User: The target is an archaeal PIN domain-containing protein: MSKKLSDKTKPIITDTGPLLLVLMGLYDINAIEDFKRLSSKYDSEDYDLVFQFIAKRKIIVTPQVLSEVSNFAEGLKNKFSEFIEGNRTTLEKIDEKYITKTNILASQEVIKFGFTDTSIILAAKETNALVLTDDHPLWGKCKKIGLDTMHMDEILSQKDIFKIGKR
The starting binder is a nanobody: EVQLVESGGGLVQPGGSLRLSCAASGFSVDEYLMSWVRQAPGKGLEWVSYILTIGDRTNYADSVKGRFTISRDNSKNTLYLQMNSLRAEDTASYYCARHDPLIIDLDVWGQGTLVTVSS

Folding the sequences together gives this model.
């Protein structure tokens, strides 16, 4: 039952966007507004909601997602070392699910979705984790094949509560 | 059973202060995102403030920012709203509410406590 995500111990497999948002906010909440890759999509209230959603859950990532997050965060230039050191404990706690290149290449998904998204799909099948993504094509694929998935928009719709009564 | 009970409302002059309390039972306030929401007489609901479970991050509506402070005491399982520099437009019933992360809504509400700011 897709609306019964009441098991607070169910792990989450994150896509690059959600993970980058969380790690950037943990490093420096103000960086979200200054970092173009994030500020075009998200603000500090978005971070608060996503962080609150994932904070009590086990996080699983694939090596491909970690590599993409690192590539984006290197855009911090001289502050990248602070980003890593600020997140070292968190990164050490995140579980890594290794999906081999052989398995990725054997999947029909790689042609359309590429290595990173295919690694997420395959990891979700193996772990039965909830896929968290901000990418509509990936979300749609996960839904179609019966994987548990949540689009960031579903979490961020809670911001409507914070706009009650605003003029 | 899950319950929220507000207290601390009353009549106060403009410029005055009040502290509202919200006692929780049946769950721990440190496990949920918690909000204060208010409703002025004859008006709709207005969100006031939230507090996260982790990192103790808080946020406020622009209309109360700098004047109101949300906090909690986990040992008493109680949420607070410190209201300073009160204005007539702060007159409202104040509710604490628990966010349900799974249905993206406020799932548990208190009965409310009335704050009247009047000369």
């Amino acid at each position: 039952m897709s609306k019964k995500l009441s098991d607070k111990t169910k792990p989450i497999i994150t896509d690059t966007g959600p993970l980058l948002l969380v790690l950037m906010g943990l490093y420096d909440i103000n960086a979200i507004e200054d970092f173009k890759r994030l500020s075009s999509k998200y603000d500090s209230e978005d971070y608060d909601l996503v962080f609150q959603f994932i904070a009590k859950r086990k996080i699983i990532v694939t090596p491909q997602v970690l590599s993409e997050v690192s590539n984006f965060a290197e855009g911090l230039k001289n502050k990248f070392s602070e980003f890593i050191e600020g997140n070292r404990t968190t990164l050490e706690k995140i579980d890594e699910k290794y999906i081999t290149k052989t398995n990725i290449l054997a999947s029909q998904e790689v042609i359309k979705f590429g290595f990173t998204d295919t690694s997420i799909i395959l990891a979700a099948k193996e772990t039965n984790a909830l896929v968290l993504t901000d990418d509509h094509p990936l979300w749609g694929k996960c839904k179609k094949i019966g994987l548990d998935t949540m689009h960031m928009d579903e979490i961020l719709s809670q911001k409507d509560i914070f706009k009650i009564g605003k003029r | 059973e899950v319950q929220l009970v507000e207290s601390g409302g009353g009549l106060v002059q403009p410029g005055g202060s009040l502290r509202l309390s919200c006692a929780a039972s049946g769950f721990s306030v440190d496990e949920y995102l918690m909000s204060w929401v208010r409703q002025a007489p004859g008006k709709g609901l207005e969100w006031v403030s939230y507090i996260l479970t982790i990192g103790d991050r808080t946020n406020y509506a622009d209309s109360v920012k700098g004047r109101f402070t949300i906090s909690r005491d986990n040992s008493k399982n109680t949420l607070y709203l410190q209201m300073n520099s009160l204005r007539a437009e702060d007159t409202a019933s104040y509710y604490c509410a628990r966010h349900d992360p799974l249905i993206i809504d406020l799932d548990v509400w208190g009965q409310g406590t009335l704050v009247t700011v009047s000369s």
Where do they meet?

Model: The site centers on two helical stretches of the target, one carrying Glu45, Asp48, Phe51 and Gln52, the other Gln158, Ile161 and Phe162. The binder's CDR2 mainly covers the first. CDR3 reaches the second and the target's N-terminal loop, while framework Trp47 lies against target Phe162. Numbering runs sequentially along each chain, without an antibody scheme.

The structures here are computed, and every binding verdict is a prediction drawn from them, with nothing measured. Each step mutates the template, meaning the best binder so far.

User: Does Y50K+T53I, in CDR2, make this nanobody a weaker binder?

Model: Yes, it is predicted to be weaker. In the template, Tyr50 hydrogen-bonds to target Asp48 and rests against Phe162, while Thr53 hydrogen-bonds to target Gln52. Lysine lacks the ring and isoleucine the hydroxyl. The variant has no reliable modeled placement, and neither mutation can be singled out.

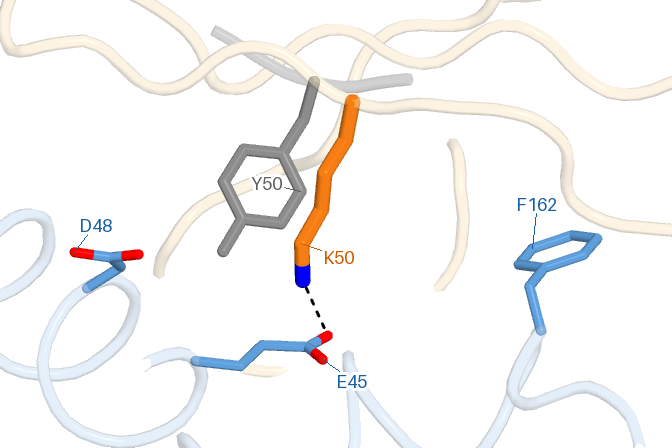
Y50K near target Glu45, Asp48 and Phe162, with the old side chain gray, the new one orange and target residues blue. These views use one predicted model apiece and draw its polar contacts as dashes; a bond that most other predictions lack is treated as absent in the text.

User: Tell me whether P101S, in CDR3, raises, lowers or preserves binding.

Model: It lowers predicted binding. Pro101 only grazes target Phe53, yet with serine the binding position becomes uncertain. So small a contact hardly explains that; proline's rigid ring may be holding the loop in shape.

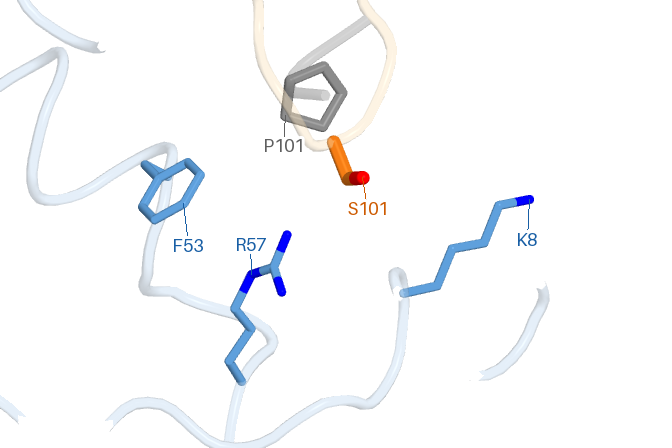
P101S with target Lys8, Phe53 and Arg57.

User: Is the CDR3 variant H99Q worse at binding than the template?

Model: Yes, worse in the model. His99 sits against target Ile161 and Phe162, and the glutamine variant has no dependable fit. A flat ring may suit that spot better than a flexible amide.

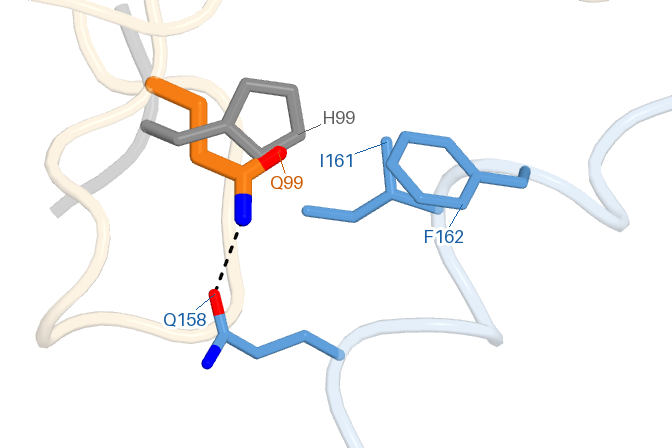
H99Q with target Gln158, Ile161 and Phe162.

User: Would I104D, also in CDR3, help or hurt the interaction?

Model: It is predicted to hurt. Ile104 leans on target Gln158, and with aspartate the complex is no longer well defined. Trading hydrocarbon for a charge probably costs packing, and target Glu154 nearby could repel it.

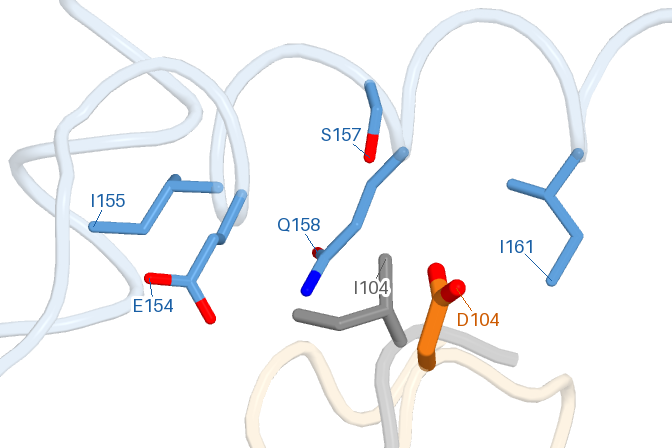
I104D with target Glu154, Ser157, Gln158 and Ile161.

User: Is R57H+I104R expected to increase affinity?

Model: No, a decrease is expected. The binder's Arg57, in CDR2, forms a salt bridge with target Asp48 and touches Ile29. Histidine is shorter and mostly neutral, while arginine at 104 puts a charge where isoleucine meets target Gln158. No clear arrangement emerges, and either mutation could be responsible.

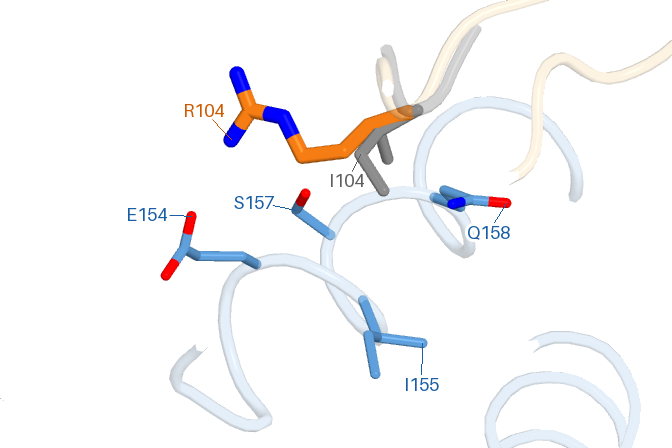
I104R with target Glu154, Ile155, Ser157 and Gln158.

User: What is your best estimate for H99A+I104T: does it strengthen, weaken or preserve binding?

Model: It weakens binding, by this estimate. Alanine removes the ring facing target Ile161 and Phe162, and threonine shrinks the side chain facing Gln158. Together they probably leave CDR3 less to grip that helix with, though the variant's contacts are unresolved.

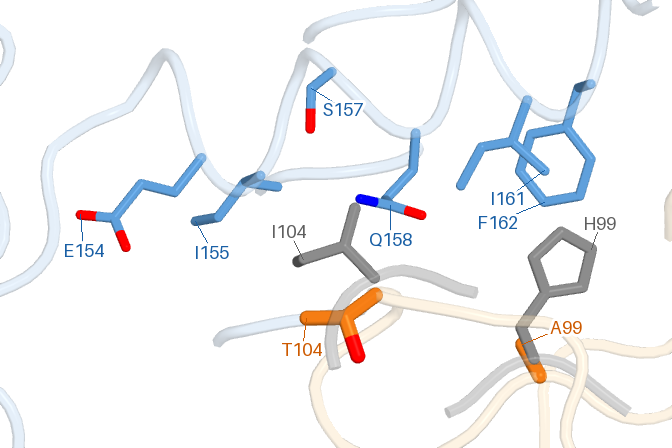
H99A and I104T with target Gln158, Ile161 and Phe162.

User: Does Y50F+I104T make a weaker binder?

Model: Yes, weaker by prediction, with no trustworthy docking position. Phenylalanine keeps the ring at 50 but lacks the hydroxyl to bond with target Asp48. Threonine again replaces the isoleucine against target Gln158, so the hydroxyl's own worth stays unknown.

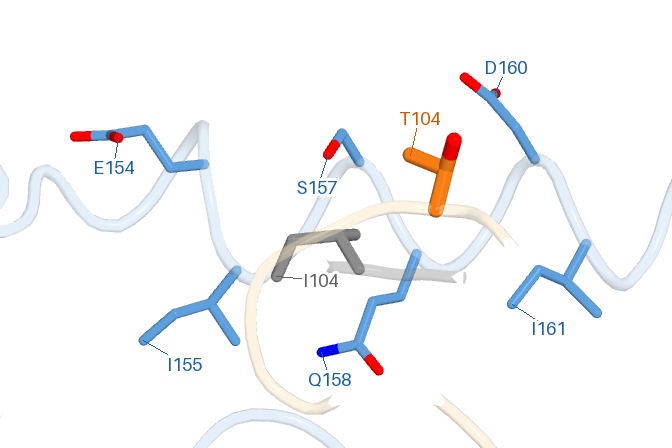
I104T with target Glu154, Ser157, Gln158 and Ile161.

User: Does E31D+L102Y raise, lower or preserve binding?

Model: It raises predicted binding. In CDR1, Glu31 only brushes target Lys8, Gln52 and Lys56, whereas the shorter Asp31 forms a salt bridge with Lys56. In CDR3, Leu102 touches target Ser6, whereas the larger Tyr102 spreads across the target's Leu5, Lys8, Phe53 and Arg57. An aromatic ring suits both hydrophobic neighbors and the long stems of basic residues. Either gain could matter, and both mutations enter the template.

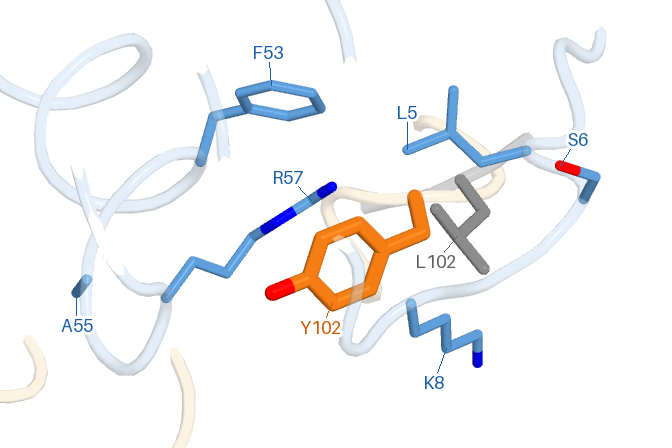
L102Y with target Leu5, Ser6, Lys8, Phe53 and Arg57.

User: Is the H99I variant worse at binding than this template?

Model: Yes, it is computed to be worse. Isoleucine keeps histidine's contact with target Phe162 but loses Ile161, and a contact gained between binder Ile54 and target Ala55 does not make up for it. Since glutamine also falls short, histidine's shape may matter more than polarity or greasiness alone.

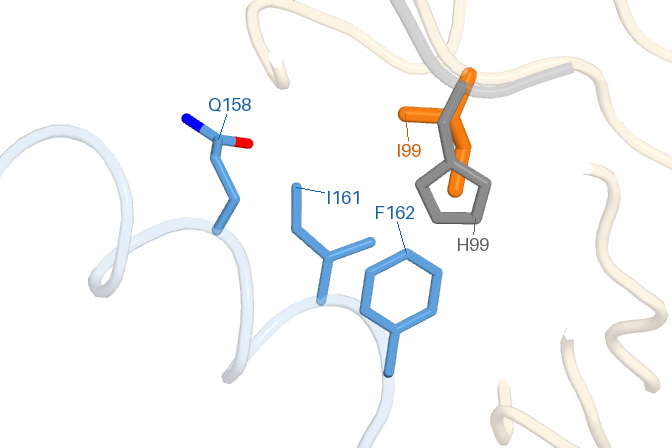
H99I with target Gln158, Ile161 and Phe162.

User: Would R57S help or hurt?

Model: It would hurt badly, the prediction says. The binder's Arg57 now lies along target Ile29, Tyr47 and Asp48, still pairing with the aspartate's charge. Serine offers neither reach nor charge, and the binder has no settled position. As a lone mutation, this points directly to the arginine's importance.

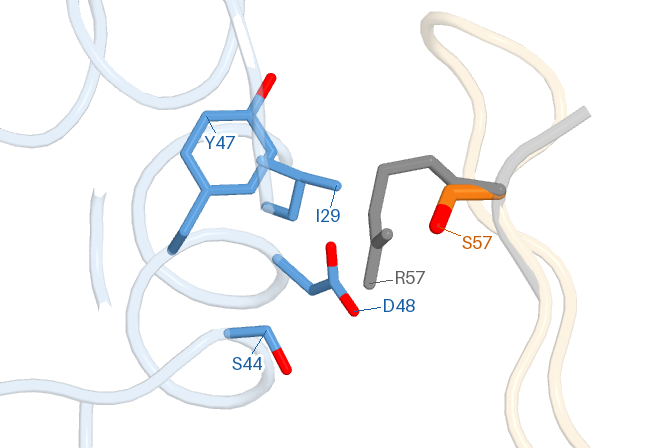
R57S, overlaid on the template's pose, with target Ile29, Ser44, Tyr47 and Asp48.

User: Is D30Y+L33D, in CDR1, expected to increase affinity?

Model: No, a large decrease is expected, and the modeled placement is unreliable. Asp30 has no steady contact with the target, while Leu33 rests against target Gln52. Burying an aspartate there could be costly, but the bulky tyrosine at 30 may also contribute.

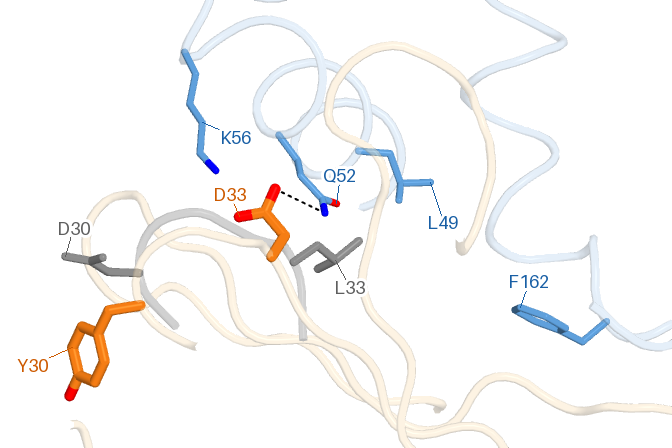
D30Y and L33D with target Leu49, Gln52, Lys56 and Phe162.

User: By your best estimate, does Y50M+R57Y strengthen, weaken or preserve binding?

Model: It weakens it greatly, by this estimate. Both original residues hold target Asp48, Tyr50 by a hydrogen bond and Arg57 by a salt bridge. Methionine has no hydroxyl and tyrosine no positive charge, so that aspartate plausibly loses two partners at once. No convincing complex is found.

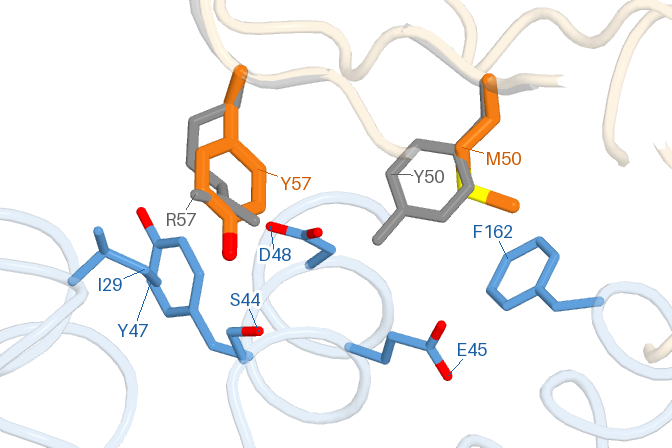
Y50M and R57Y, overlaid on the template's pose, with target Ile29, Tyr47, Asp48 and Phe162.

User: Does Y50D+N59Y, in CDR2, make a weaker binder?

Model: Yes, far weaker in the prediction. Aspartate at 50 would face the like charge of target Asp48 and give up the ring against Phe162. Tyrosine at 59 replaces a small asparagine that hydrogen-bonds to target Glu45. With the variant's position uncertain, their effects cannot be separated.

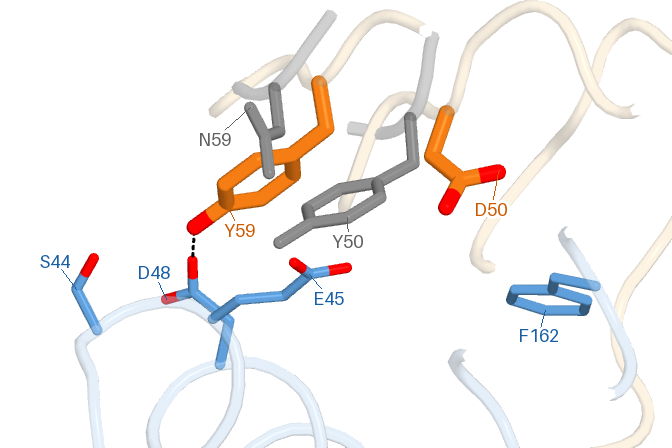
Y50D and N59Y with target Ser44, Glu45, Asp48 and Phe162.

User: Tell me whether T53L, in CDR2, raises, lowers or preserves binding.

Model: It raises predicted binding by a large margin. Leucine gives up threonine's hydrogen bond to target Gln52 but stays against that residue and also reaches Phe51. The binder's neighboring Leu52 now meets Phe51 too. Covering this aromatic ring seems worth more than the hydrogen bond. Isoleucine here in the first step came with Y50K, so it is no clean comparison. T53L joins the template.

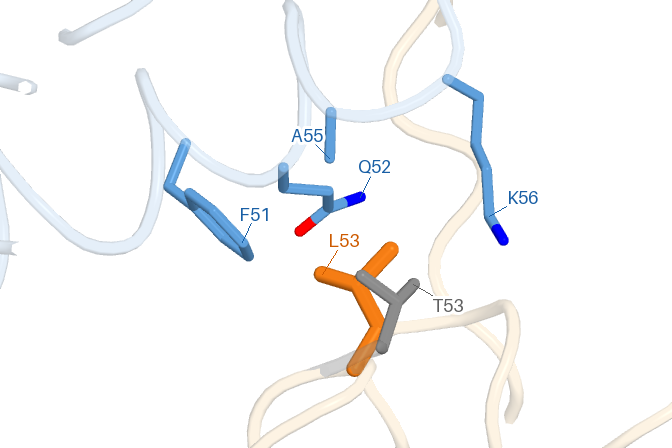
T53L with target Phe51, Gln52, Ala55 and Lys56.

User: Is the P101V variant worse at binding than the template?

Model: Yes, much worse as modeled. Valine keeps the contact that Pro101 now has with target Gln52 and adds a backbone hydrogen bond to Gln158, while binder Ile54 picks up target Ala55 and Lys56. But binder Leu52 and Leu53 both leave target Phe51, and Asp31 no longer nestles against Lys56. As with serine, losing proline may reshape CDR3, here apparently shifting the other loops on the target.

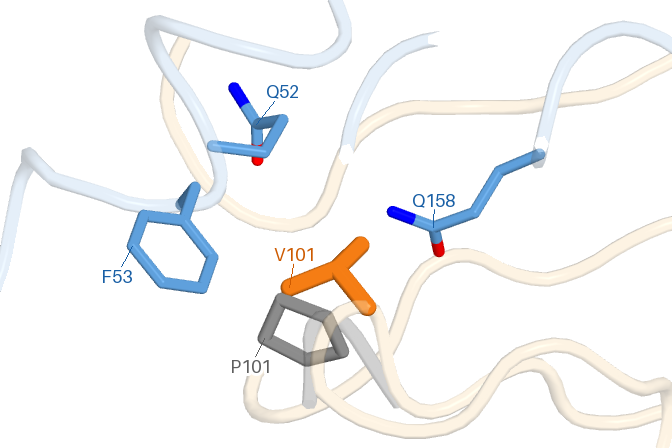
P101V with target Gln52, Phe53 and Gln158.

User: Would R57S+I104N help or hurt?

Model: It is predicted to hurt a great deal. Ser57 hydrogen-bonds to target Asp48, but the arginine's salt bridge and its contacts with target Ile29 and Tyr47 are gone. In this template, Ile104 touches target Lys3, Leu5 and Gln158 and makes a backbone hydrogen bond with Lys3; asparagine keeps only Gln158. R57S is damaging alone in an earlier template, so the asparagine's share is unclear.

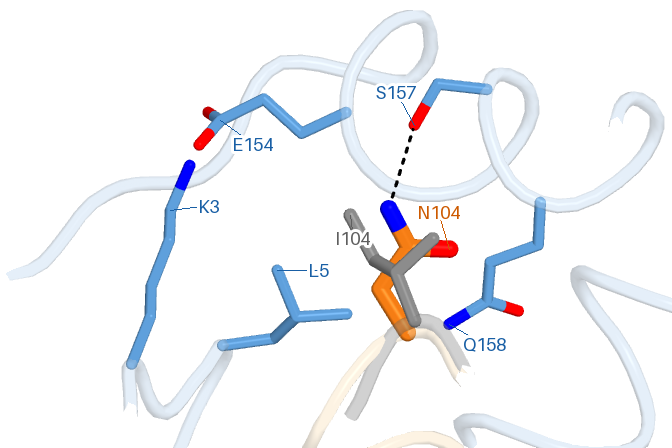
I104N with target Lys3, Leu5, Glu154 and Gln158.

User: Is D31T+R57N expected to increase affinity?

Model: No, a steep decrease is expected. Neutral side chains replace the binder's half of two salt bridges, Asp31 with target Lys56 and Arg57 with target Asp48. The model cannot place the variant with any assurance, which fits the loss of those anchors without showing which matters more.

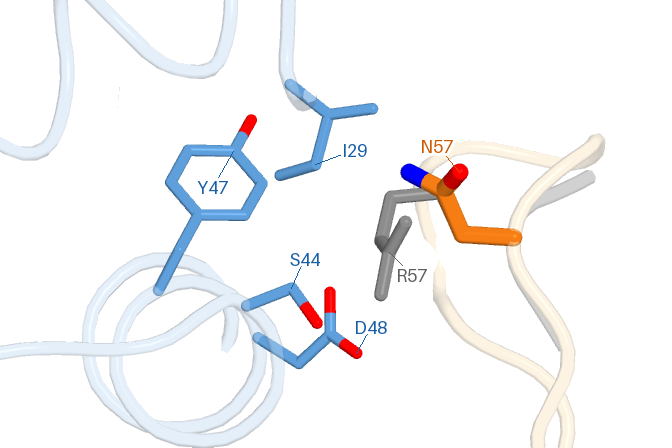
R57N, overlaid on the template's pose, with target Ile29, Ser44, Tyr47 and Asp48.

User: Which design is best overall?

Model: The one carrying E31D+T53L+L102Y, which has a confidently modeled interface and is predicted to bind far better than the start.
Its sequence is: EVQLVESGGGLVQPGGSLRLSCAASGFSVDDYLMSWVRQAPGKGLEWVSYILLIGDRTNYADSVKGRFTISRDNSKNTLYLQMNSLRAEDTASYYCARHDPYIIDLDVWGQGTLVTVSS

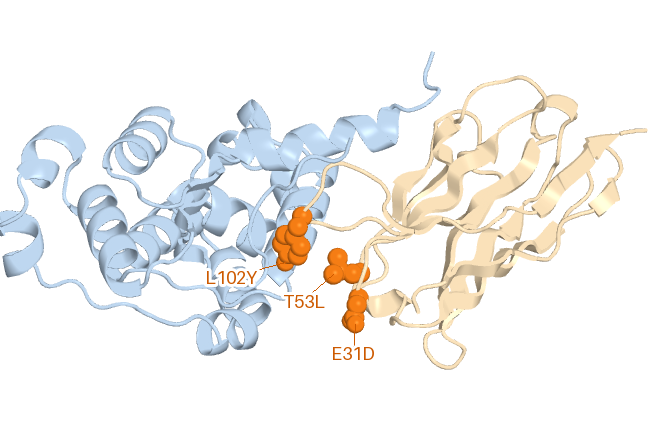
The whole final complex, with the target pale blue, the binder pale orange and the side chains that differ from the start as orange spheres.

User: What does this target want from a binder?

Model: In CDR2, the predictions favor arginine at 57 and tyrosine at 50 around target Asp48, although Tyr50 is only ever changed alongside another residue. They also favor leucine at 53, covering target Phe51 together with the binder's Leu52 and Ile54.

In CDR3, they favor proline at 101, probably for loop shape, and isoleucine at 104, against target Lys3, Leu5 and Gln158. Histidine is preferred at 99, where in the final model it hydrogen-bonds to target Gln52 and Gln158. Aspartate at 31, pairing with target Lys56, and tyrosine at 102, against target Lys8, Phe53 and Arg57, are favored as a pair.

They disfavor removing the positive charge at 57, replacing His99 or Pro101, and making 104 polar or charged. Acidic residues at 33 or 50 also look unwelcome, though that evidence comes from double mutations.